Researcher: The target is bacterial methylated-DNA--[protein]-cysteine S-methyltransferase: MSFDVAASGVEASQGHELFGEAERQLGEYFAGERTSFDLPLGPRGTAFQERVWAELARLPYGTTTSYGVLAARVGAPADRIRAVGGAVGANPLLVLLPCHRVVAADGALTGYAGGLERKRALLTLEGVLQPQLWSTP

The starting minibinder is: MKFYVLLVLDVPEKEKEKYEKKFEELEKKAKIFGKKYFKLGNAIFILPLIEVDAKDEKEFKKILKI

Here is the predicted structure of the unmutated complex.
């Protein structure tokens, strides 16, 4: 995994405040106490990536969408769904930009940069999936 | 000019030392003020705050490639 630029230049005092607030809100999310983030995020990428990431940011907690529906929302032609998947996978702000909420049209968990285990864990936290129980065939 | 990077990364537990080495290399070019870890089951997410002193965005992006 590479360190791609997720945020751009800010004043030093603003950077420390952003970190502290992000840490607090993520802590609340992982504790099951927060369902949305109020942070001044500005992930930097290509114009196409930024359009996809903006639509990711709008996905509600505890819901999912498909790559096809997401592609339509960003105005991408049907033959660019793979490129949309690439942009979703390039998400530099895991959890904060909820790429884990994008699934295959049939509900299959595919294409998560953090791996399927992490995607499953996040969706379980949000109540989309049931907690995995032991030894179910 | 100071640039601030907020990332949320996943870290496979078996690759923890690899990421520590990457942060050590990054600290030669930038300041890392903190690394907060969030654990959910087997998933680990890191929130680093990275400060880079660069003259422009082009240099800033070059520094972050590791």
């Amino acid at each position: 995994m590479s360190f791609d630029v997720a945020a751009s230049g800010v004043e030093a005092s603003q950077g420390h405040e952003l970190f502290g607030e992000a840490e607090r809100q993520l802590g609340e999310y992982f504790a099951g106490e927060r369902t949305s983030f109020d942070l001044p995020l500005g992930p930097r990428g290509t114009a196409f990536q930024e359009r996809v990431w903006a639509e990711l940011a709008r996905l509600p907690y505890g819901t999912t969408t498909s790559y096809g529906v997401l592609a339509a929302r960003v105005g991408a032609p049907a033959d660019r769904i793979r490129a949309v998947g690439g942009a979703v996978g390039a998400n530099p702000l895991l959890v904060l930009l909820p790429c884990h909420r994008v699934v295959a049209a049939d509900g299959a968990l595919t294409g998560y940069a953090g791996g399927l285990e992490r995607k499953r864990a996040l969706l379980t936290l949000e109540g989309v999936l049931q907690p995995q129980l032991w030894s179910t065939p | 000019m100071k640039f601030y990077v907020l990332l949320v990364l996943d870290v496979p537990e078996k690759e923890k030392e690899k990421y520590e080495k990457k942060f050590e290399e990054l600290e030669k070019k930038a300041k890392i003020f903190g690394k907060k870890y969030f654990k959910l089951g087997n998933a680990i997410f890191i929130l680093p705050l990275i400060e880079v002193d660069a003259k422009d965005e082009k240099e800033f992006k070059k520094i972050l490639k590791i």

Modeller: All structures and binding effects here are computed predictions, not laboratory measurements.

Researcher: What does V8Y do in the binder's first strand?

Modeller: It is predicted to bind worse, so Val8 stays. Valine makes backbone hydrogen bonds with target Pro92 and Leu94 and nestles against Leu93, Leu94 and Leu96. The variant has no reliable placement, perhaps because tyrosine is too bulky where the backbones meet.

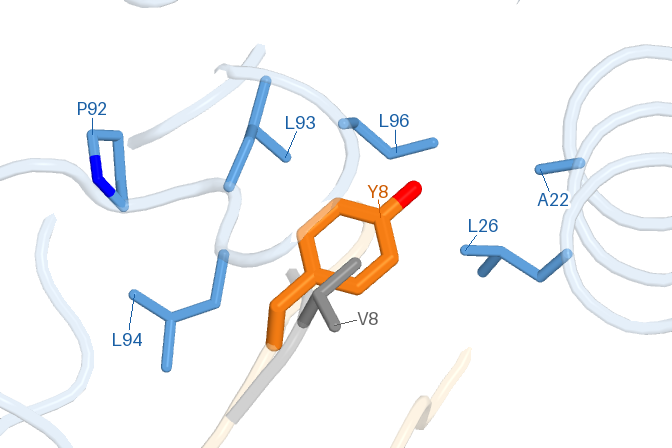
V8Y is overlaid on the earlier pose, with the old side chain gray, the new one orange, and target residues including Pro92, Leu94 and Leu96 blue. Throughout, dashed lines are the polar contacts of just the one model drawn; only those that persist from model to model count as bonds in the text.

Researcher: And L40G, in the second strand?

Modeller: Predicted binding is worse, and Leu40 is retained. It contacts a hydrophobic patch of target Phe30, Ala121, Leu122 and Leu125. Glycine has no side chain to bury there, which may explain why the pose becomes uncertain.

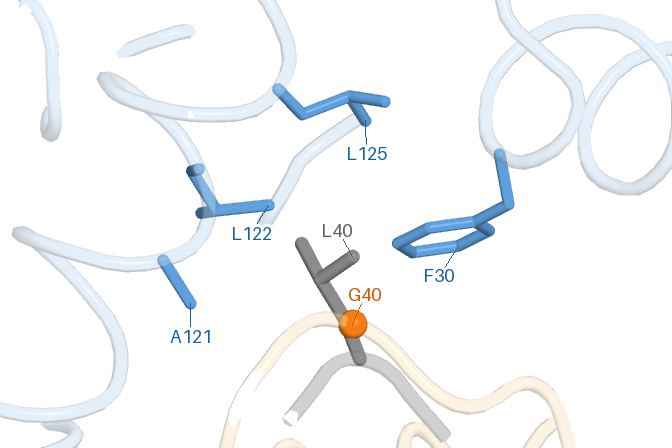
L40G is shown with target Phe30, Ala121, Leu122 and Leu125.

Researcher: What about L7R, in the first strand?

Modeller: This variant is predicted to bind better and becomes the best design so far. Leucine rests against target Phe3, whereas arginine forms a salt bridge with Asp4. That charge pairing may outweigh a lost contact between binder Leu6 and target Ala22.

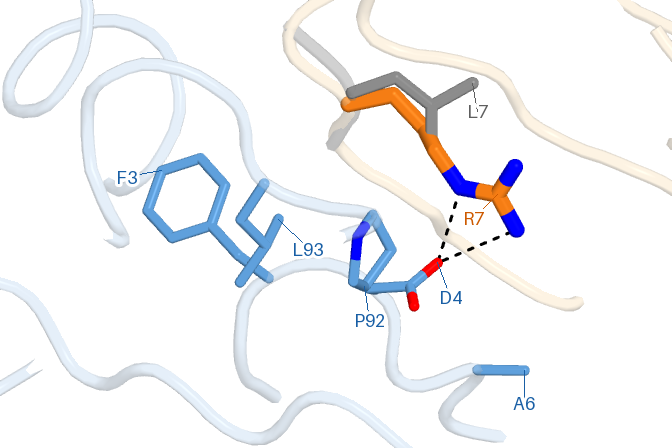
L7R appears beside target Phe3, Asp4 and Ala6.

Researcher: How does P48M fare in the third strand?

Modeller: It is predicted to bind far better and is carried forward. Both residues only graze target Phe19, so contacts do not explain the gain. Proline restricts the backbone and lacks an amide hydrogen, so removing it might help the strand form.

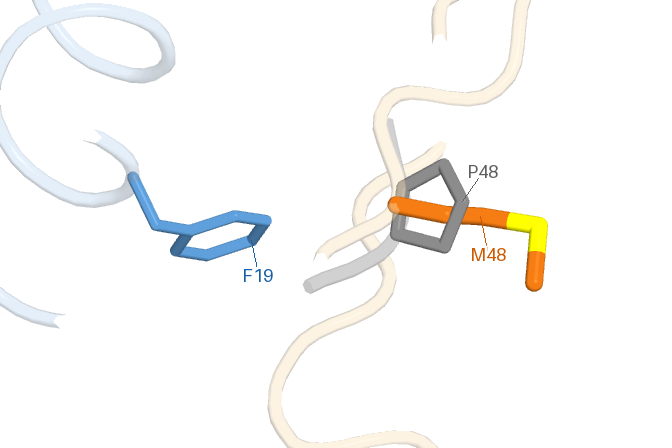
P48M is shown near target Phe19.

Researcher: What about pairing F38Y in the second strand with A43F in the third?

Modeller: Predicted binding is about the same, and neither is adopted. Tyr38 keeps phenylalanine's contacts with target Leu26, Gly27 and Phe30 and hydrogen bonds to the Glu23 backbone. Binder Phe43 adds target Glu117 to alanine's contact with Arg118, while binder Phe60 loses target Val5.

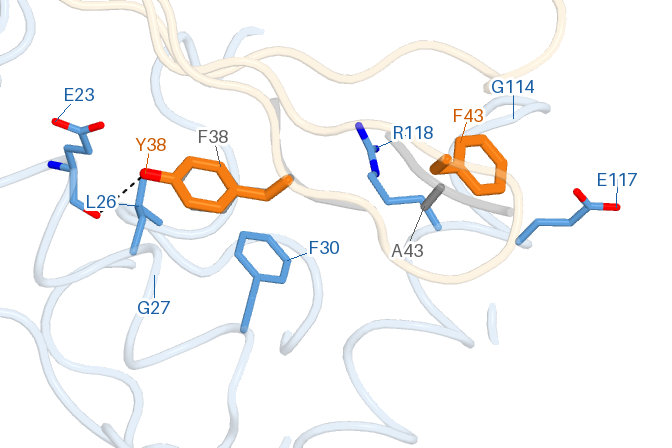
F38Y and A43F appear with target Glu23, Phe30, Glu117 and Arg118.

Researcher: And A43F with D10G, in the first strand?

Modeller: Together they are predicted to bind better, and both are kept. Binder Asp10 touches target Leu94 and forms a salt bridge with Arg118; glycine instead hydrogen bonds to that arginine through its backbone. The binder's new ring lies against target Gly114, Glu117 and Arg118. Broader packing may help, but neither replacement can be credited alone.

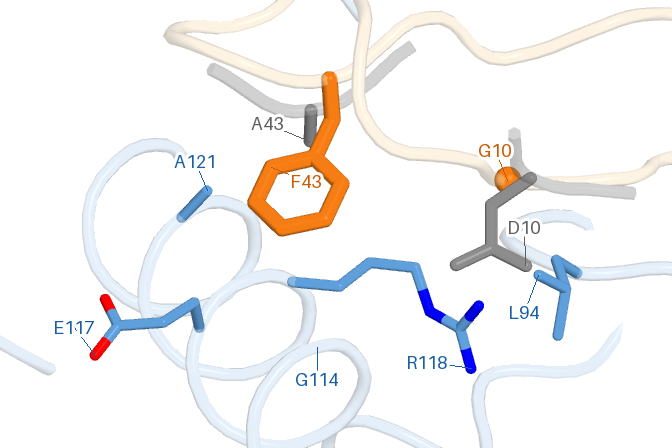
D10G and A43F are shown with target Leu94, Gly114, Glu117 and Arg118.

Researcher: What does K65R do in the binder's terminal loop?

Modeller: It leaves predicted binding essentially unchanged and is not kept. Both side chains are positive, and neither contacts the target consistently. Elsewhere, binder Tyr4 gains target Ala12 and binder Leu6 gains target Phe19, without evident benefit.

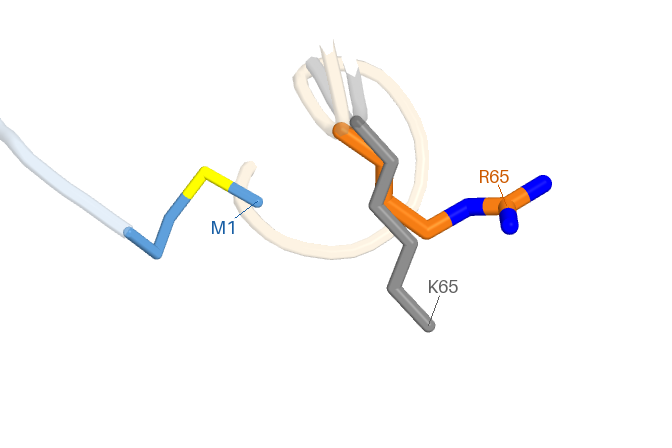
K65R is shown with target Met1.

Researcher: How about L6Y, L40V and L47K, one in each strand?

Modeller: That variant is predicted to bind far worse and is dropped. Beforehand, binder Leu6 touches target Leu93, binder Leu40 covers the patch around target Leu122, and binder Leu47 meets target Phe19, Ala22, Glu23 and Leu26. Afterwards, no dependable pose emerges. Burying lysine's charge could be costly, although the bulkier tyrosine or shorter valine may also contribute.

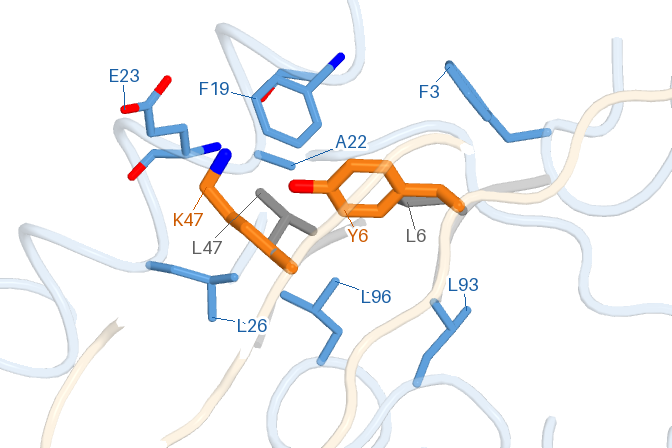
L6Y and L47K are overlaid on the earlier pose near target Phe19, Ala22, Leu26 and Leu93.

Researcher: What happens with F33L in the second strand, G41S in a loop and F60A in the second helix?

Modeller: The combination is predicted to bind better, giving a new best design so far. Binder position 33 keeps target His16 but loses Ala12. Serine brushes target Ala121, where glycine has no stable contact, and alanine gives up phenylalanine's contact with target Val5. Meanwhile, binder Tyr4, Leu6 and Leu49 gain target Ala12, Phe19 and His16, respectively. The strands may settle more snugly, though the replacement responsible is unclear.

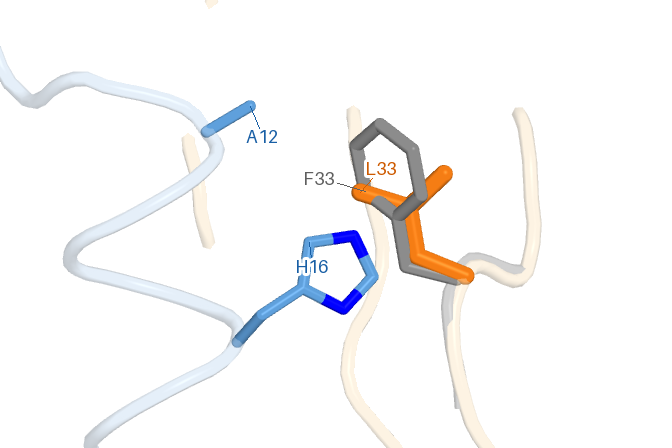
F33L appears beside target Ala12 and His16.

Researcher: And F45Y, in the third strand?

Modeller: Binding is predicted to be similar, so Phe45 stays. Either ring contacts target Phe30, Val95, Arg118 and Leu122, and the hydroxyl appears to add nothing useful.

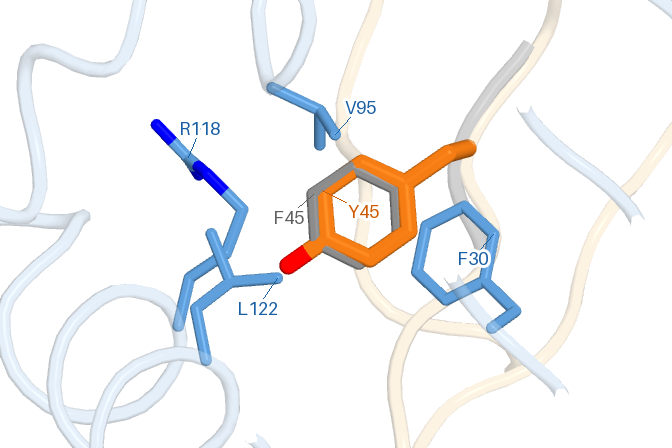
F45Y is shown among target Phe30, Val95, Arg118 and Leu122.

Researcher: What about V5L in the first strand, together with F38Y?

Modeller: Predicted binding hardly changes, and neither is retained. Binder Val5 contacts target Phe3 and Asp4, while leucine merely skims Ala6. Tyrosine again keeps most of the ring's packing and hydrogen bonds to the target's Glu23 backbone. However, binder Lys36 loses its salt bridge to that glutamate, and binder Leu49 loses target His16.

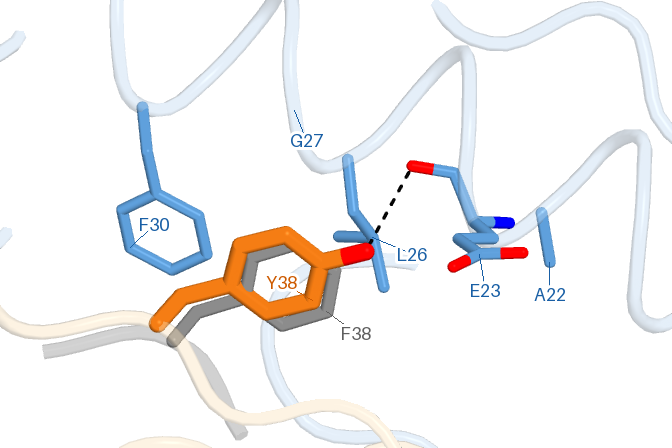
F38Y appears with target Glu23, Leu26, Gly27 and Phe30.

Researcher: How do the strand replacements Y4L, V5D and F45V fare together?

Modeller: They are predicted to bind about as well as the best design so far, which stands. Binder position 4 trades target Val10, Glu11 and Ala12 for Val5. Aspartate only grazes target Phe3, and binder Val45 keeps just target Phe30. Binder Leu40 and Leu49 also lose target Leu125 and His16, respectively. The contacts do not explain why these losses are tolerated.

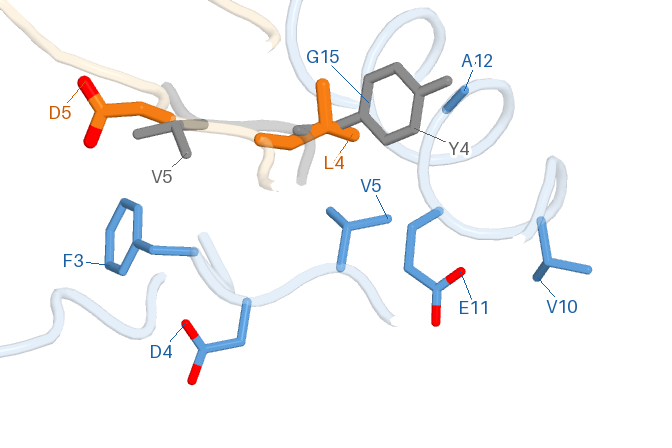
Y4L and V5D are shown with target Phe3, Asp4, Val5, Val10 and Ala12.

Researcher: And R7K, L9F and L47N, in the first and third strands?

Modeller: This variant is predicted to bind worse and is set aside. Binder positions 7 and 9 make only glancing contacts before and after. Asparagine keeps target Phe19 and Leu26 but loses Ala22 and Glu23, and the salt bridge from binder Lys36 disappears. A polar amide may suit this largely hydrophobic helix face poorly, though its effect is not isolated.

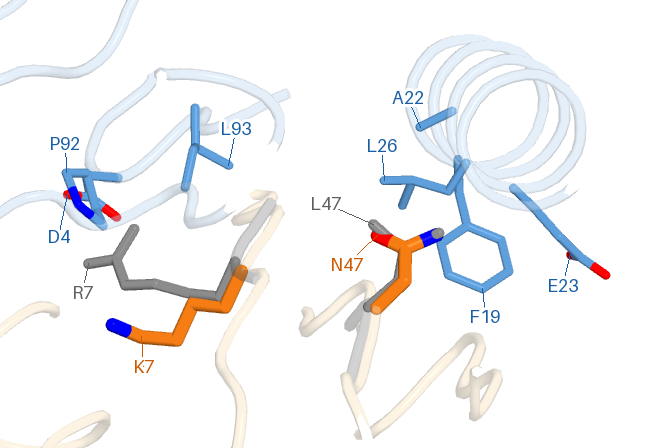
L47N and R7K appear with target Asp4, Phe19, Ala22, Glu23 and Leu26.

Researcher: What does L64A do in the second helix?

Modeller: It makes no appreciable difference to predicted binding, so Leu64 stays. Neither side chain holds a lasting contact with the target.

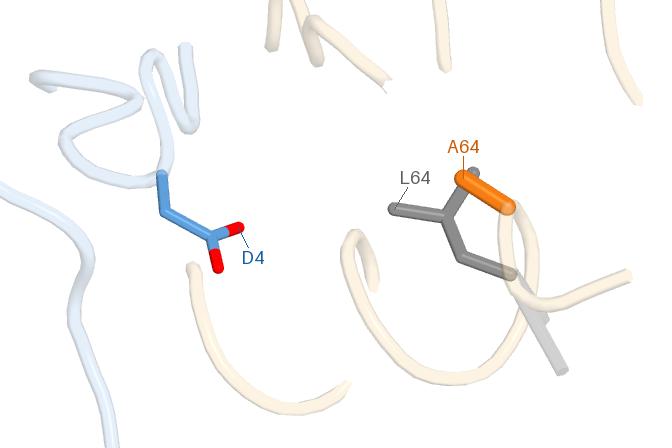
L64A is shown with target Asp4.

Researcher: What about Y4V, in the first strand?

Modeller: It is predicted to bind far worse, so Tyr4 is retained. Tyrosine spans target Val10, Glu11 and Ala12; valine reaches only Val10, and the binder shifts. Binder Leu9 gains target Ser2, but binder Leu6 and Val8 lose target Leu93, and the backbone hydrogen bond to target Pro92 breaks. Since leucine is tolerated here in a combined variant, valine's shorter reach or branching near the backbone may matter more than losing the ring.

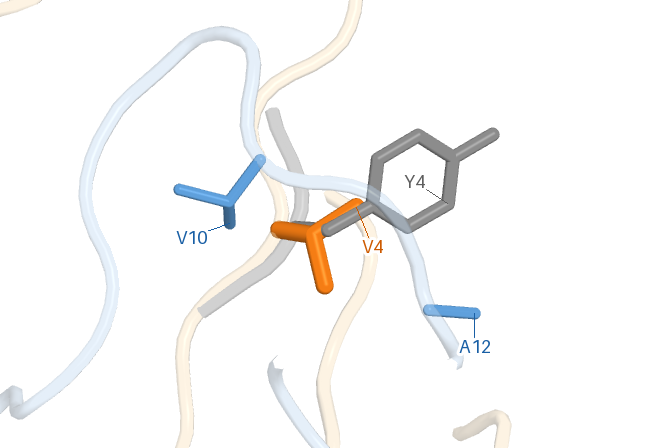
Y4V is shown near target Val10 and Ala12, with the old binder overlaid on the new pose.

Researcher: And F43Y, in the third strand?

Modeller: Predicted binding is much the same, and Phe43 stays. Both rings lie against target Glu117 and Arg118. Tyrosine adds a hydrogen bond to the target's Gly114 backbone, which may merely replace one with water.

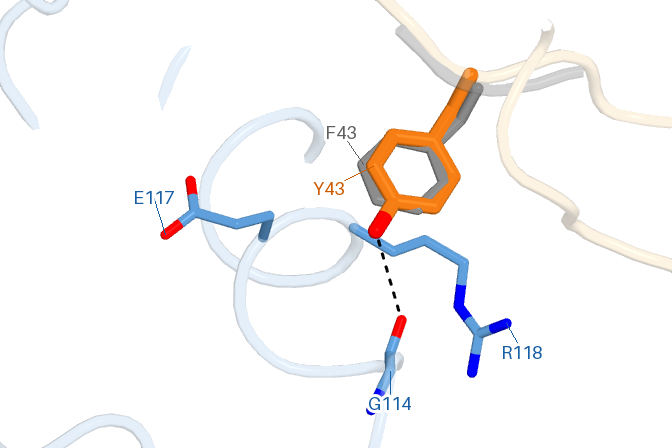
F43Y appears beside target Gly114, Glu117 and Arg118.

Researcher: Which design is best overall?

Modeller: The one carrying L7R, D10G, F33L, G41S, A43F, P48M and F60A, which is predicted to bind far better than the start: MKFYVLRVLGVPEKEKEKYEKKFEELEKKAKILGKKYFKLSNFIFILMLIEVDAKDEKEAKKILKI

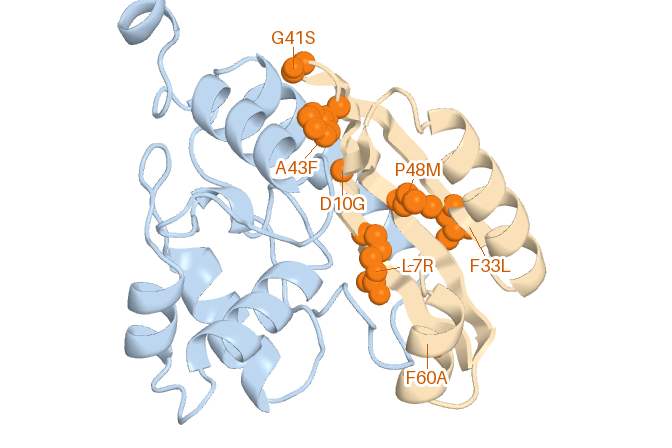
The final complex shows the target in pale blue and the binder in pale orange, with side chains that differ from the start as orange spheres.

Researcher: What does this target want from a binder?

Modeller: The predictions favor hydrophobic strands laid against its helices and loops. Compact binder Val8 pairs with the backbone of target Pro92 and Leu94. Binder Phe38, Leu40 and Phe45 surround target Phe30, binder Leu47 covers the helix from target Phe19 to Leu26, and binder Tyr4 reaches target Val10 through Ala12. Binder Lys36 and Glu57 add salt bridges to target Glu23 and Arg44.

In the binder, the predictions also favor methionine over proline at 48, Gly10 together with Phe43, and arginine at 7, although its salt bridge does not persist in the final design. They argue against a bulky ring at 8, valine at 4, glycine at 40 and, less certainly, polar residues at 47. Adding hydroxyls to the rings at 38, 43 or 45 brings no clear predicted gain.